# A nanobody against a Myb-like domain-containing protein, mutation by mutation

The starting design is a nanobody (VHH) modelled against a mostly loop-built surface of a Myb-like domain-containing protein from Gammaproteobacteria.

Target sequence, possibly one domain of the protein: MFSEKARKRKARRHAKQEKGKKLAEKLSDEPFAKKSPAQKQLPENLIEPVAIADRIAEIGKLPKLNQRPSNYDSEMTWCSSIADIEDSWTWGEERRWSDPEWNNEILRELGALRGSTWAEIARLETGEGKRGKKRRKRHHPQEICSVNAEAQTRWKEIGLEQFDTAYRFRLGGTKRVWGVQYRSHFYLVWYERHHLIYPMG

Starting nanobody: QLQLVESGGGLVQAGGSLRLSCTASGSSVGMGWFRQGPGKEREFVAYIKVKDGSTYYADSVKGRFTISRDNAKNTLYLQMNSLKSEDTAVYYCAAMAKEDGPYVFVWGKGTRVTVSS

Folding the sequences together gives this model.
Amino acid sequence: MFSEKARKRKARRHAKQEKGKKLAEKLSDEPFAKKSPAQKQLPENLIEPVAIADRIAEIGKLPKLNQRPSNYDSEMTWCSSIADIEDSWTWGEERRWSDPEWNNEILRELGALRGSTWAEIARLETGEGKRGKKRRKRHHPQEICSVNAEAQTRWKEIGLEQFDTAYRFRLGGTKRVWGVQYRSHFYLVWYERHHLIYPMG
Amino acid sequence: QLQLVESGGGLVQAGGSLRLSCTASGSSVGMGWFRQGPGKEREFVAYIKVKDGSTYYADSVKGRFTISRDNAKNTLYLQMNSLKSEDTAVYYCAAMAKEDGPYVFVWGKGTRVTVSS
């Protein structure tokens, strides 16, 4: 079942985690960053596919609950422990992100939410009245039944069918992360580059 | 059933320009261009939303390629300038359709673009 490749990936993942921690600490030393977030340790970049499958199975055993936070006053925490990084979408986009994409897109944007409550995150908006267009929520839940057919199928294939709603964070431009919000925690599942999972938003 | 027919592919010198067209037989919520180079996976090039005209580009083509759409002719265009050998690929038109189900990509048959040095 498990392979030597899985063990080698785990060793590489650990080394990359240590680099990410050092960089995040350097970035958070800026003079204006004063709040101490509830989640002190920033999330690890990539994990082994075998570990991901085991963790998805454990999340699948949780009782079905409303995916929205029951307590919006709780600070958001997050991790990448159940990320779906295997293969590519049929439109050619790899599900796995690169180290620069992790550091410069995912960690930067989600790390900047350090110390924010879900209520504060839900009130964030994108752009202010550009060309008379209506302001939109920057980050929001999205029903799985509304995303494209391939993404709906993949959500079920990776064991997440009990969750009717994903949470989506906007990283800027067309880049997003999607995942499961359970209580006050966000489990990152997908990074997308081209805004094609839900092309209407 | 939505049908997509691409045209405009061909052989062009590096640094040159080429314009691709794609005519759709029905409606969609967005249309785009994708490409597949020799021995590579299909990759995103550009996308345009039908409702508000918002455009999106892959980083590798930003500033060189322009996507546009003629709503009256239901025709999608890709203007490709400053072409490089790396742009050699089969270019596919795609449309995001939705009738009574989830959004589904519909693909054209593709048109070949070859950029020579």

All structures and binding effects here are computed predictions, not laboratory measurements. Numbering is sequential along each chain and follows no antibody scheme.

The binder's Phe34, Phe105 and Trp107 gather around target Trp91, with both phenylalanines and Tyr47 reaching target Leu196. Binder Val29, Met96, Pro102 and Tyr103 cover target Asn148, Ala149, Pro199 and Met200, while binder Phe44 and Tyr56 meet target His194 and Thr174, respectively. Backbone hydrogen bonds join binder Arg42 to target Gly92 and binder Tyr103 to target Ala149.

Each candidate mutates the reference, the best binder so far, and is compared with it.

## Lys49Asn/Met96Arg

The Lys49Asn/Met96Arg change sharply decreases predicted affinity. In the reference, Met96 lies against target Asn148 and Pro199, while Lys49 skims the target's C-terminal loop. Arginine may bring an awkward charge beside the proline, but the candidate has no reliable pose, and the mutations cannot be separated.

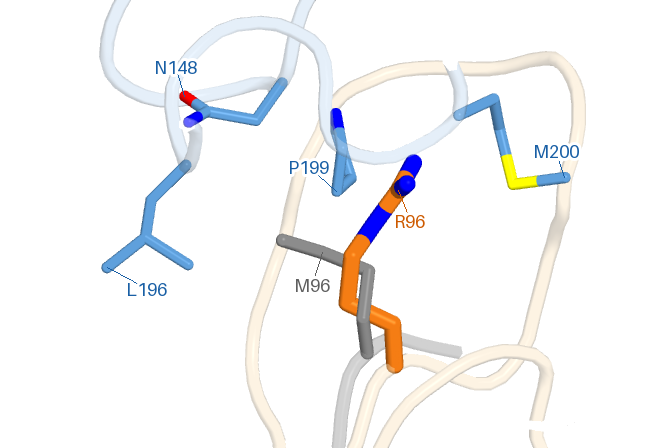
Met96Arg laid onto the reference pose, with the old side chain gray, the new one orange, and target Asn148, Leu196, Pro199 and Met200 blue. Each close-up shows one of several predicted models, with close polar atoms joined by dashes; a bond that most other predictions lack is treated as absent in the text.

## Asp52Thr/Tyr103Gln

The predicted outcome of Asp52Thr/Tyr103Gln is a loss of binding. Asp52 has no persistent contact, whereas Tyr103 rests against target Asn148 and Met200. Glutamine could keep the backbone hydrogen bond, so losing the ring is a plausible cost, though the candidate's placement is too uncertain to tell.

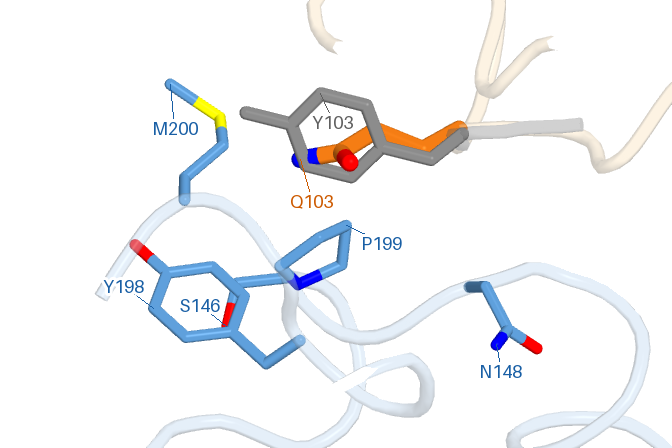
Tyr103Gln beside target Ser146, Asn148, Tyr198, Pro199 and Met200.

## Lys49Pro/Glu99Arg

In the Lys49Pro/Glu99Arg variant, the binder's modelled hold is essentially unchanged. Proline gives up lysine's faint contacts with target His195 and Pro199 through Gly201, and neither residue at binder position 99 engages the target steadily. Little seems to be at stake in this pose. The starting design remains the reference.

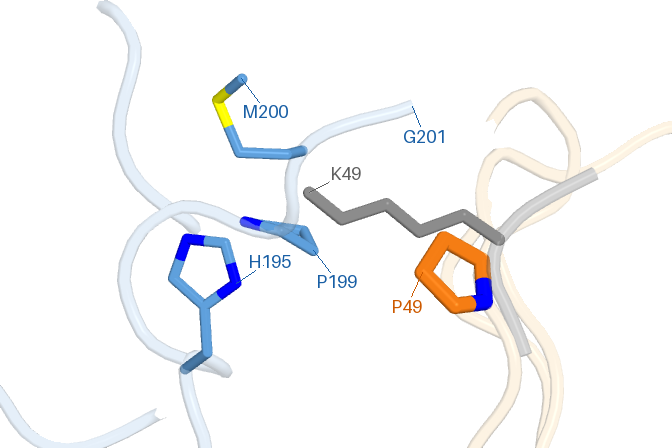
Lys49Pro with target His195, Pro199, Met200 and Gly201.

## Pro102Ala

For Pro102Ala, the computed binding verdict is favorable. Proline sits against target Ala149, while alanine only grazes Ala149 and Gln152. Lighter contact does not itself explain the gain; removing proline's backbone constraint may let the binder loop settle better. This candidate becomes the reference.

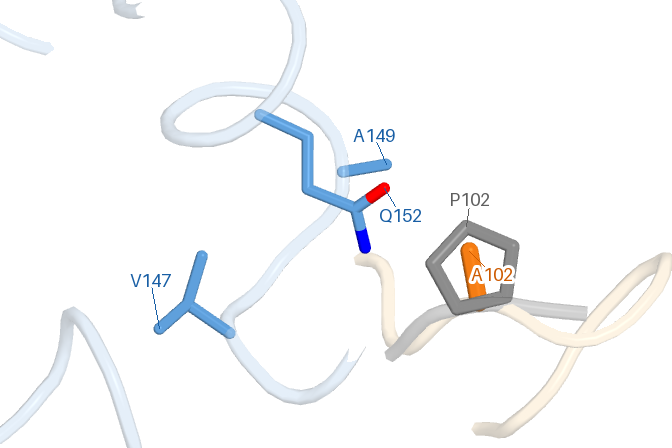
Pro102Ala near target Val147, Ala149 and Gln152.

## Lys49Asn/Glu99Arg

The Lys49Asn/Glu99Arg change lowers predicted affinity. In the current reference, Lys49 donates a hydrogen bond to the backbone of target Gly201. The shorter asparagine loses it and merely brushes target Pro199. That may explain the decline, although Glu99Arg, still without steady contact, could contribute.

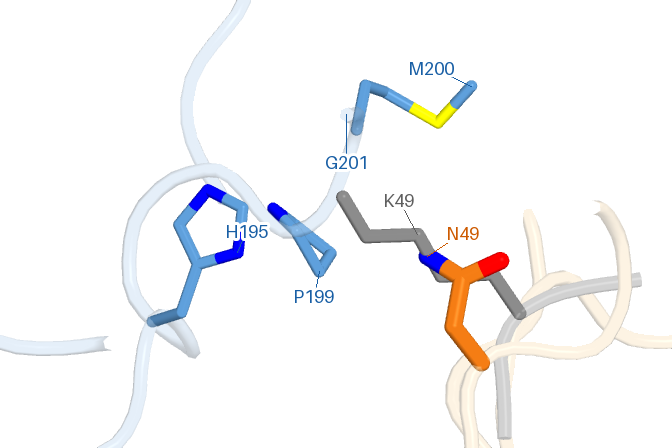
Lys49Asn with target His195, Pro199, Met200 and Gly201.

## Val29Met/Phe105Tyr

Val29Met/Phe105Tyr brings no real change in predicted binding. Met29 meets target Met200 as valine does. Tyr105 keeps the contacts with target Trp91 and Leu196, adds Asn148, and hydrogen-bonds to the Leu196 backbone. Binder Tyr47 gains target Pro199, but binder Met96 and Tyr103 lose target Asn148, so gains and losses may cancel. Neither mutation is kept.

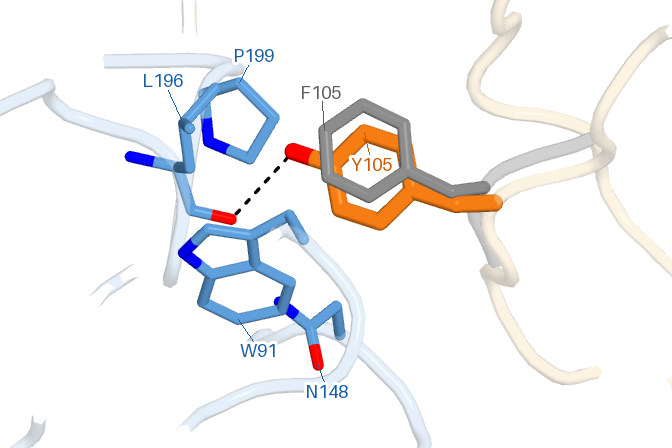
Phe105Tyr among target Trp91, Asn148, Leu196 and Pro199.

## Met96Tyr/Lys98Leu

With Met96Tyr/Lys98Leu, the binder's modelled hold is much stronger. Tyr96 retains methionine's contacts with target Asn148 and Pro199 and adds a hydrogen bond to the Asn148 backbone. Tyrosine suits such a site, offering a flat ring for proline and a hydroxyl for exposed backbone.

Elsewhere, binder Tyr47 shifts from target Leu196 to Pro199, binder Tyr103 leaves target Asn148, and binder Lys49 approaches the similarly charged target Arg136. Position 98 makes no lasting contact before or after, so Tyr96 is the likelier contributor, though it is not tested alone. Both mutations enter the reference.

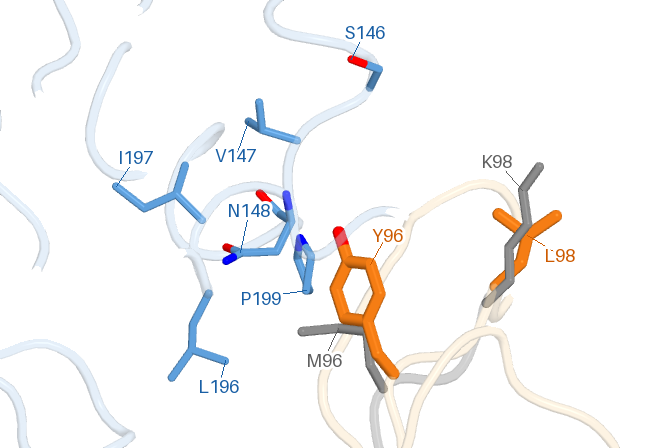
Met96Tyr/Lys98Leu with target Ser146, Val147, Asn148, Leu196, Ile197 and Pro199.

## Tyr47Phe/Asp100Asn

The predicted verdict on Tyr47Phe/Asp100Asn is favorable. Without its hydroxyl, the ring at 47 contacts target Met200 as well as Pro199, both nonpolar partners. Binder Phe44 gains target Leu196, and binder Lys49 no longer sits close to target Arg136. Asp100Asn removes a charge at a position without steady contact. Better nonpolar packing is a reasonable reading, but the credit cannot be divided. Both mutations are carried forward.

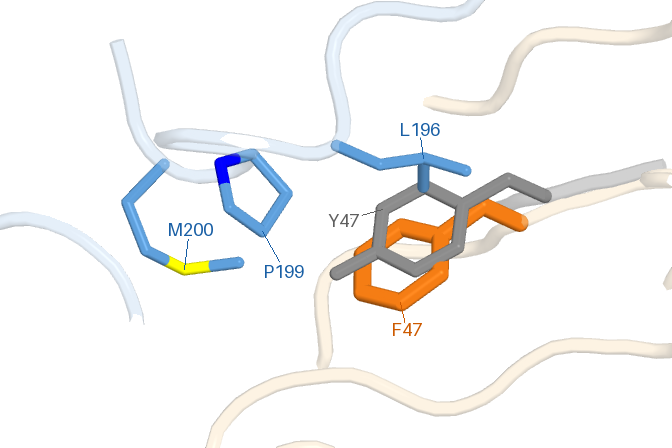
Tyr47Phe beside target Leu196, Pro199 and Met200.

## Lys49Leu

Lys49Leu greatly decreases predicted affinity. Lysine now lies along target Met200, whereas leucine contacts target Pro199 instead. A branched, uncharged side chain may be unable to replace lysine's reach or polar tip. Since proline is tolerated alongside Glu99Arg in the starting design, lysine's value appears to depend on the surrounding interface.

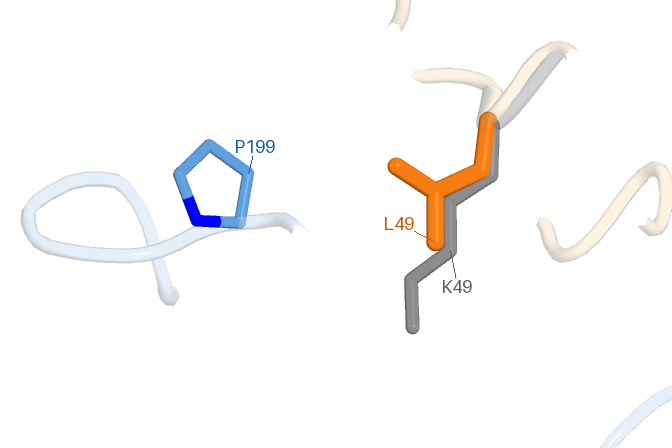
Lys49Leu near target Pro199, with the old binder laid onto the new pose.

## Ala102Trp

The outcome of Ala102Trp is a large loss of predicted binding. Alanine only grazes target Ala149; tryptophan presses against Ala149 and Gln152, while binder Phe44 loses target Leu196. The bulky ring may nudge the binder out of position, so more local contact need not mean a better interface.

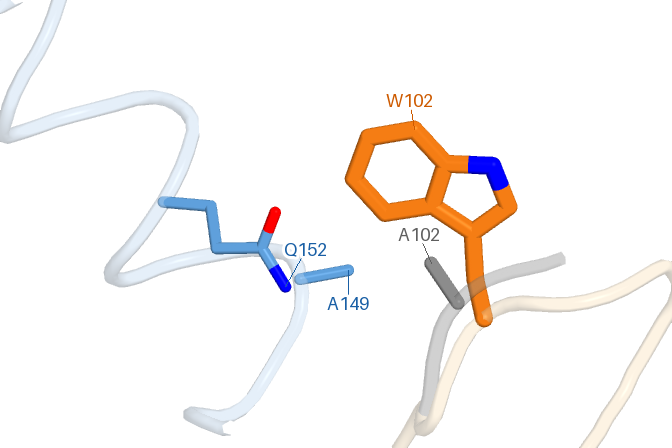
Ala102Trp beside target Ala149 and Gln152.

## Tyr96His/Ala102Asp

In the Tyr96His/Ala102Asp variant, the expected hold is far weaker. The reference's Tyr96 spans target Asn148, Pro199 and Met200. Histidine may be too short to reproduce its hydrogen bond, and aspartate would put a charge beside target Ala149. With no dependable pose, both explanations remain tentative.

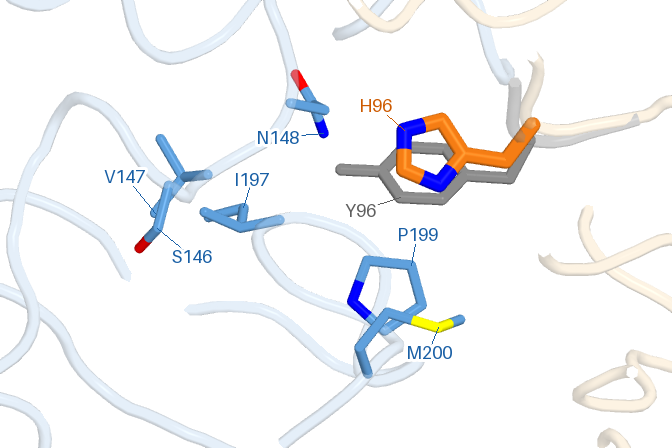
Tyr96His laid onto the reference pose, with target residues including Asn148, Pro199 and Met200.

## Phe47Arg

For Phe47Arg, the computed binding verdict is strongly unfavorable. Arginine trades the ring's contacts with target Pro199 and Met200 for hydrogen bonds to the target's His194 and His195 backbones and His195 side chain. Target Met200 also loses binder Lys49 and gains binder Tyr103. The new bonds apparently cannot repay the lost nonpolar packing and the cost of stripping water from a charge.

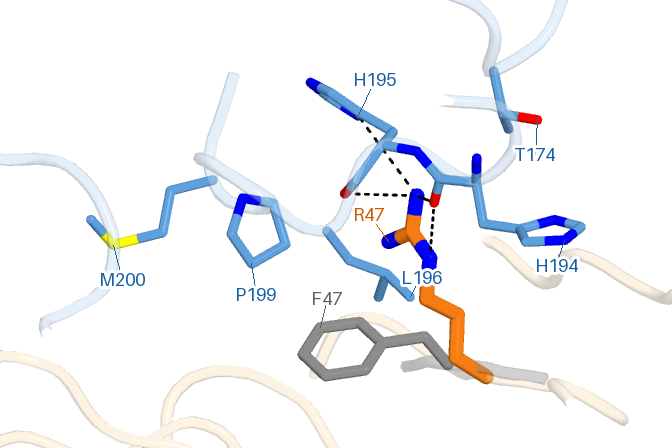
Phe47Arg among target Thr174, His194, His195, Leu196, Pro199 and Met200.

## Lys49Pro/Ala97Pro

The Lys49Pro/Ala97Pro change steeply reduces predicted affinity. It removes the lysine resting on target Met200 and places a proline next to binder Tyr96. Ala97 has no steady contact, so any harm there may come through backbone shape. No trustworthy pose emerges to show which mutation matters.

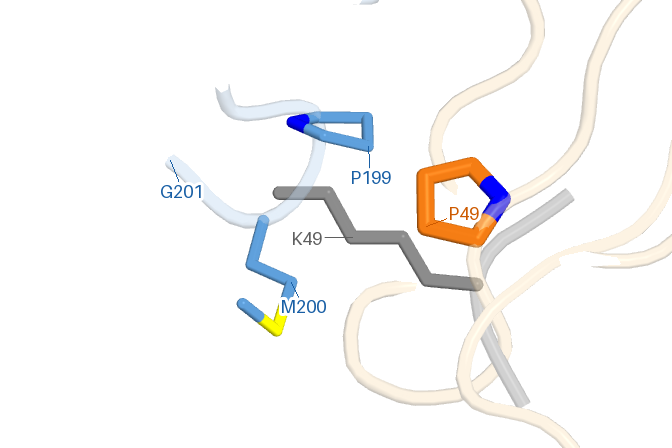
Lys49Pro with target Pro199, Met200 and Gly201.

## Lys49Tyr/Tyr96Glu

Lys49Tyr/Tyr96Glu produces a large loss of computed binding. A rigid ring replaces the flexible lysine beside target Met200, and a carboxylate replaces the ring against target Pro199. Charged glutamate also cannot donate a hydrogen bond to the target's Asn148 backbone. Either change could be costly, and the new contacts are unresolved.

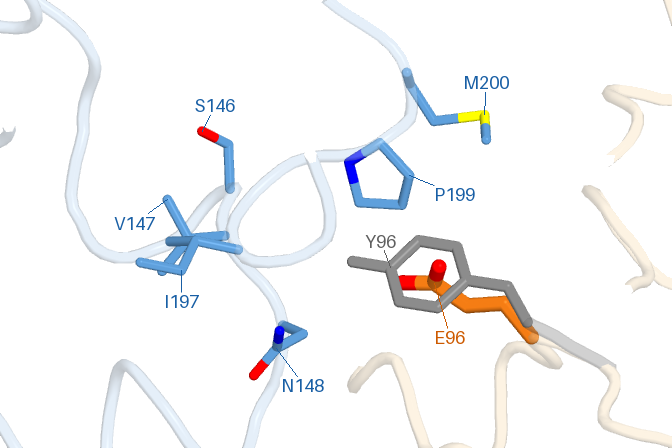
Tyr96Glu laid onto the reference pose, near target Asn148, Ile197, Pro199 and Met200.

## Phe47Tyr/Tyr96Arg

With Phe47Tyr/Tyr96Arg, the modelled hold is much weaker. Both original rings contact target Pro199 and Met200, and the candidate cannot be placed reliably. Earlier references accommodate Tyr47, so suspicion falls mainly on exchanging Tyr96 for a flexible, charged residue, although this pair does not prove it.

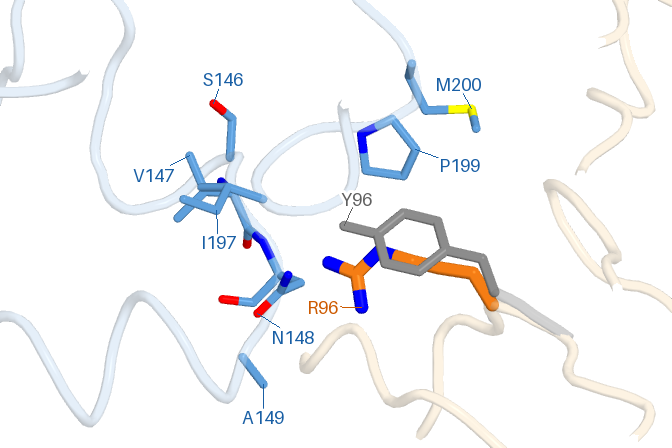
Tyr96Arg laid onto the reference pose, near target Asn148, Ala149, Pro199 and Met200.

## Lys49Tyr/Tyr96Met

The predicted verdict on Lys49Tyr/Tyr96Met is strongly unfavorable. Restoring methionine removes the hydroxyl available to the target's Asn148 backbone, while Tyr49 replaces the lysine against target Met200. Methionine supports a defined pose in earlier references but this candidate has none, suggesting that Tyr49 shares the cost.

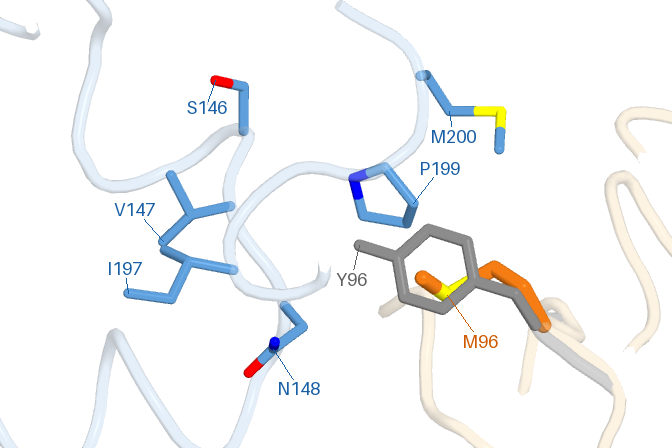
Tyr96Met laid onto the reference pose, near target Val147, Asn148, Pro199 and Met200.

## Tyr56Leu/Tyr103Phe

The Tyr56Leu/Tyr103Phe change greatly lowers predicted affinity. Leu56 keeps target Thr174 but loses tyrosine's contact with target His195 and its hydrogen bond to that backbone. Binder Phe44 also loses target Leu196. Phe103 preserves the backbone bond to target Ala149, which points toward position 56 without isolating it.

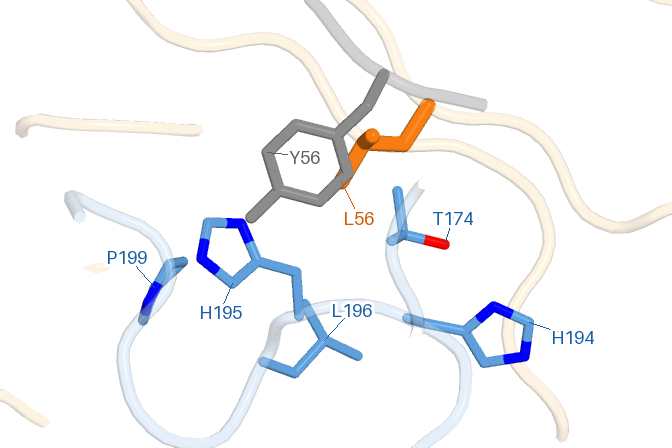
Tyr56Leu with target Thr174, His194, His195, Leu196 and Pro199.

## The resulting design

The best design carries Tyr47Phe/Met96Tyr/Lys98Leu/Asp100Asn/Pro102Ala. It is predicted to bind far better than the starting nanobody, and its interface is modelled with confidence.

Final sequence: QLQLVESGGGLVQAGGSLRLSCTASGSSVGMGWFRQGPGKEREFVAFIKVKDGSTYYADSVKGRFTISRDNAKNTLYLQMNSLKSEDTAVYYCAAYALENGAYVFVWGKGTRVTVSS

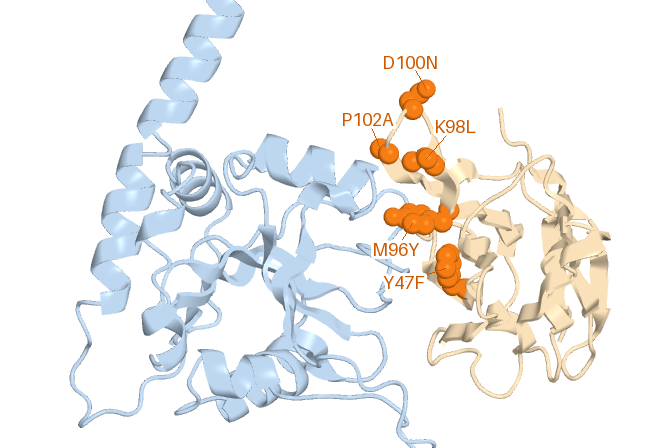
The whole final complex, with the target pale blue, the binder pale orange, and side chains that differ from the start as orange spheres.

## What this target wants from a binder

The predictions favor an aromatic binder surface. Binder Phe34, Phe105 and Trp107, joined by Arg42, surround target Trp91, while binder Phe34, Phe44 and Phe105 cover target Leu196. Of these positions only 105 is varied, and tyrosine there is neutral alongside Val29Met.

Around target Pro199 and Met200, the favored arrangement is a nonpolar ring at binder position 47, a long, flexible lysine at 49 and a hydrophobic residue at 29. Binder Tyr96 and Tyr56 combine ring packing with hydrogen bonds to the target backbone at Asn148 and His195, respectively, though the evidence for both comes from paired mutations. Beside target Ala149, the predictions prefer a small alanine at binder position 102, followed by Tyr103 with its backbone hydrogen bond.

The predictions argue against arginine at 47, leucine at 49 and tryptophan at 102, each tested alone. Less directly, they discourage charged residues at 96 and removal of the ring at 56 or 103. Added contacts or hydrogen bonds are not enough on this surface if they come at the expense of packing around target Leu196, Pro199 and Met200.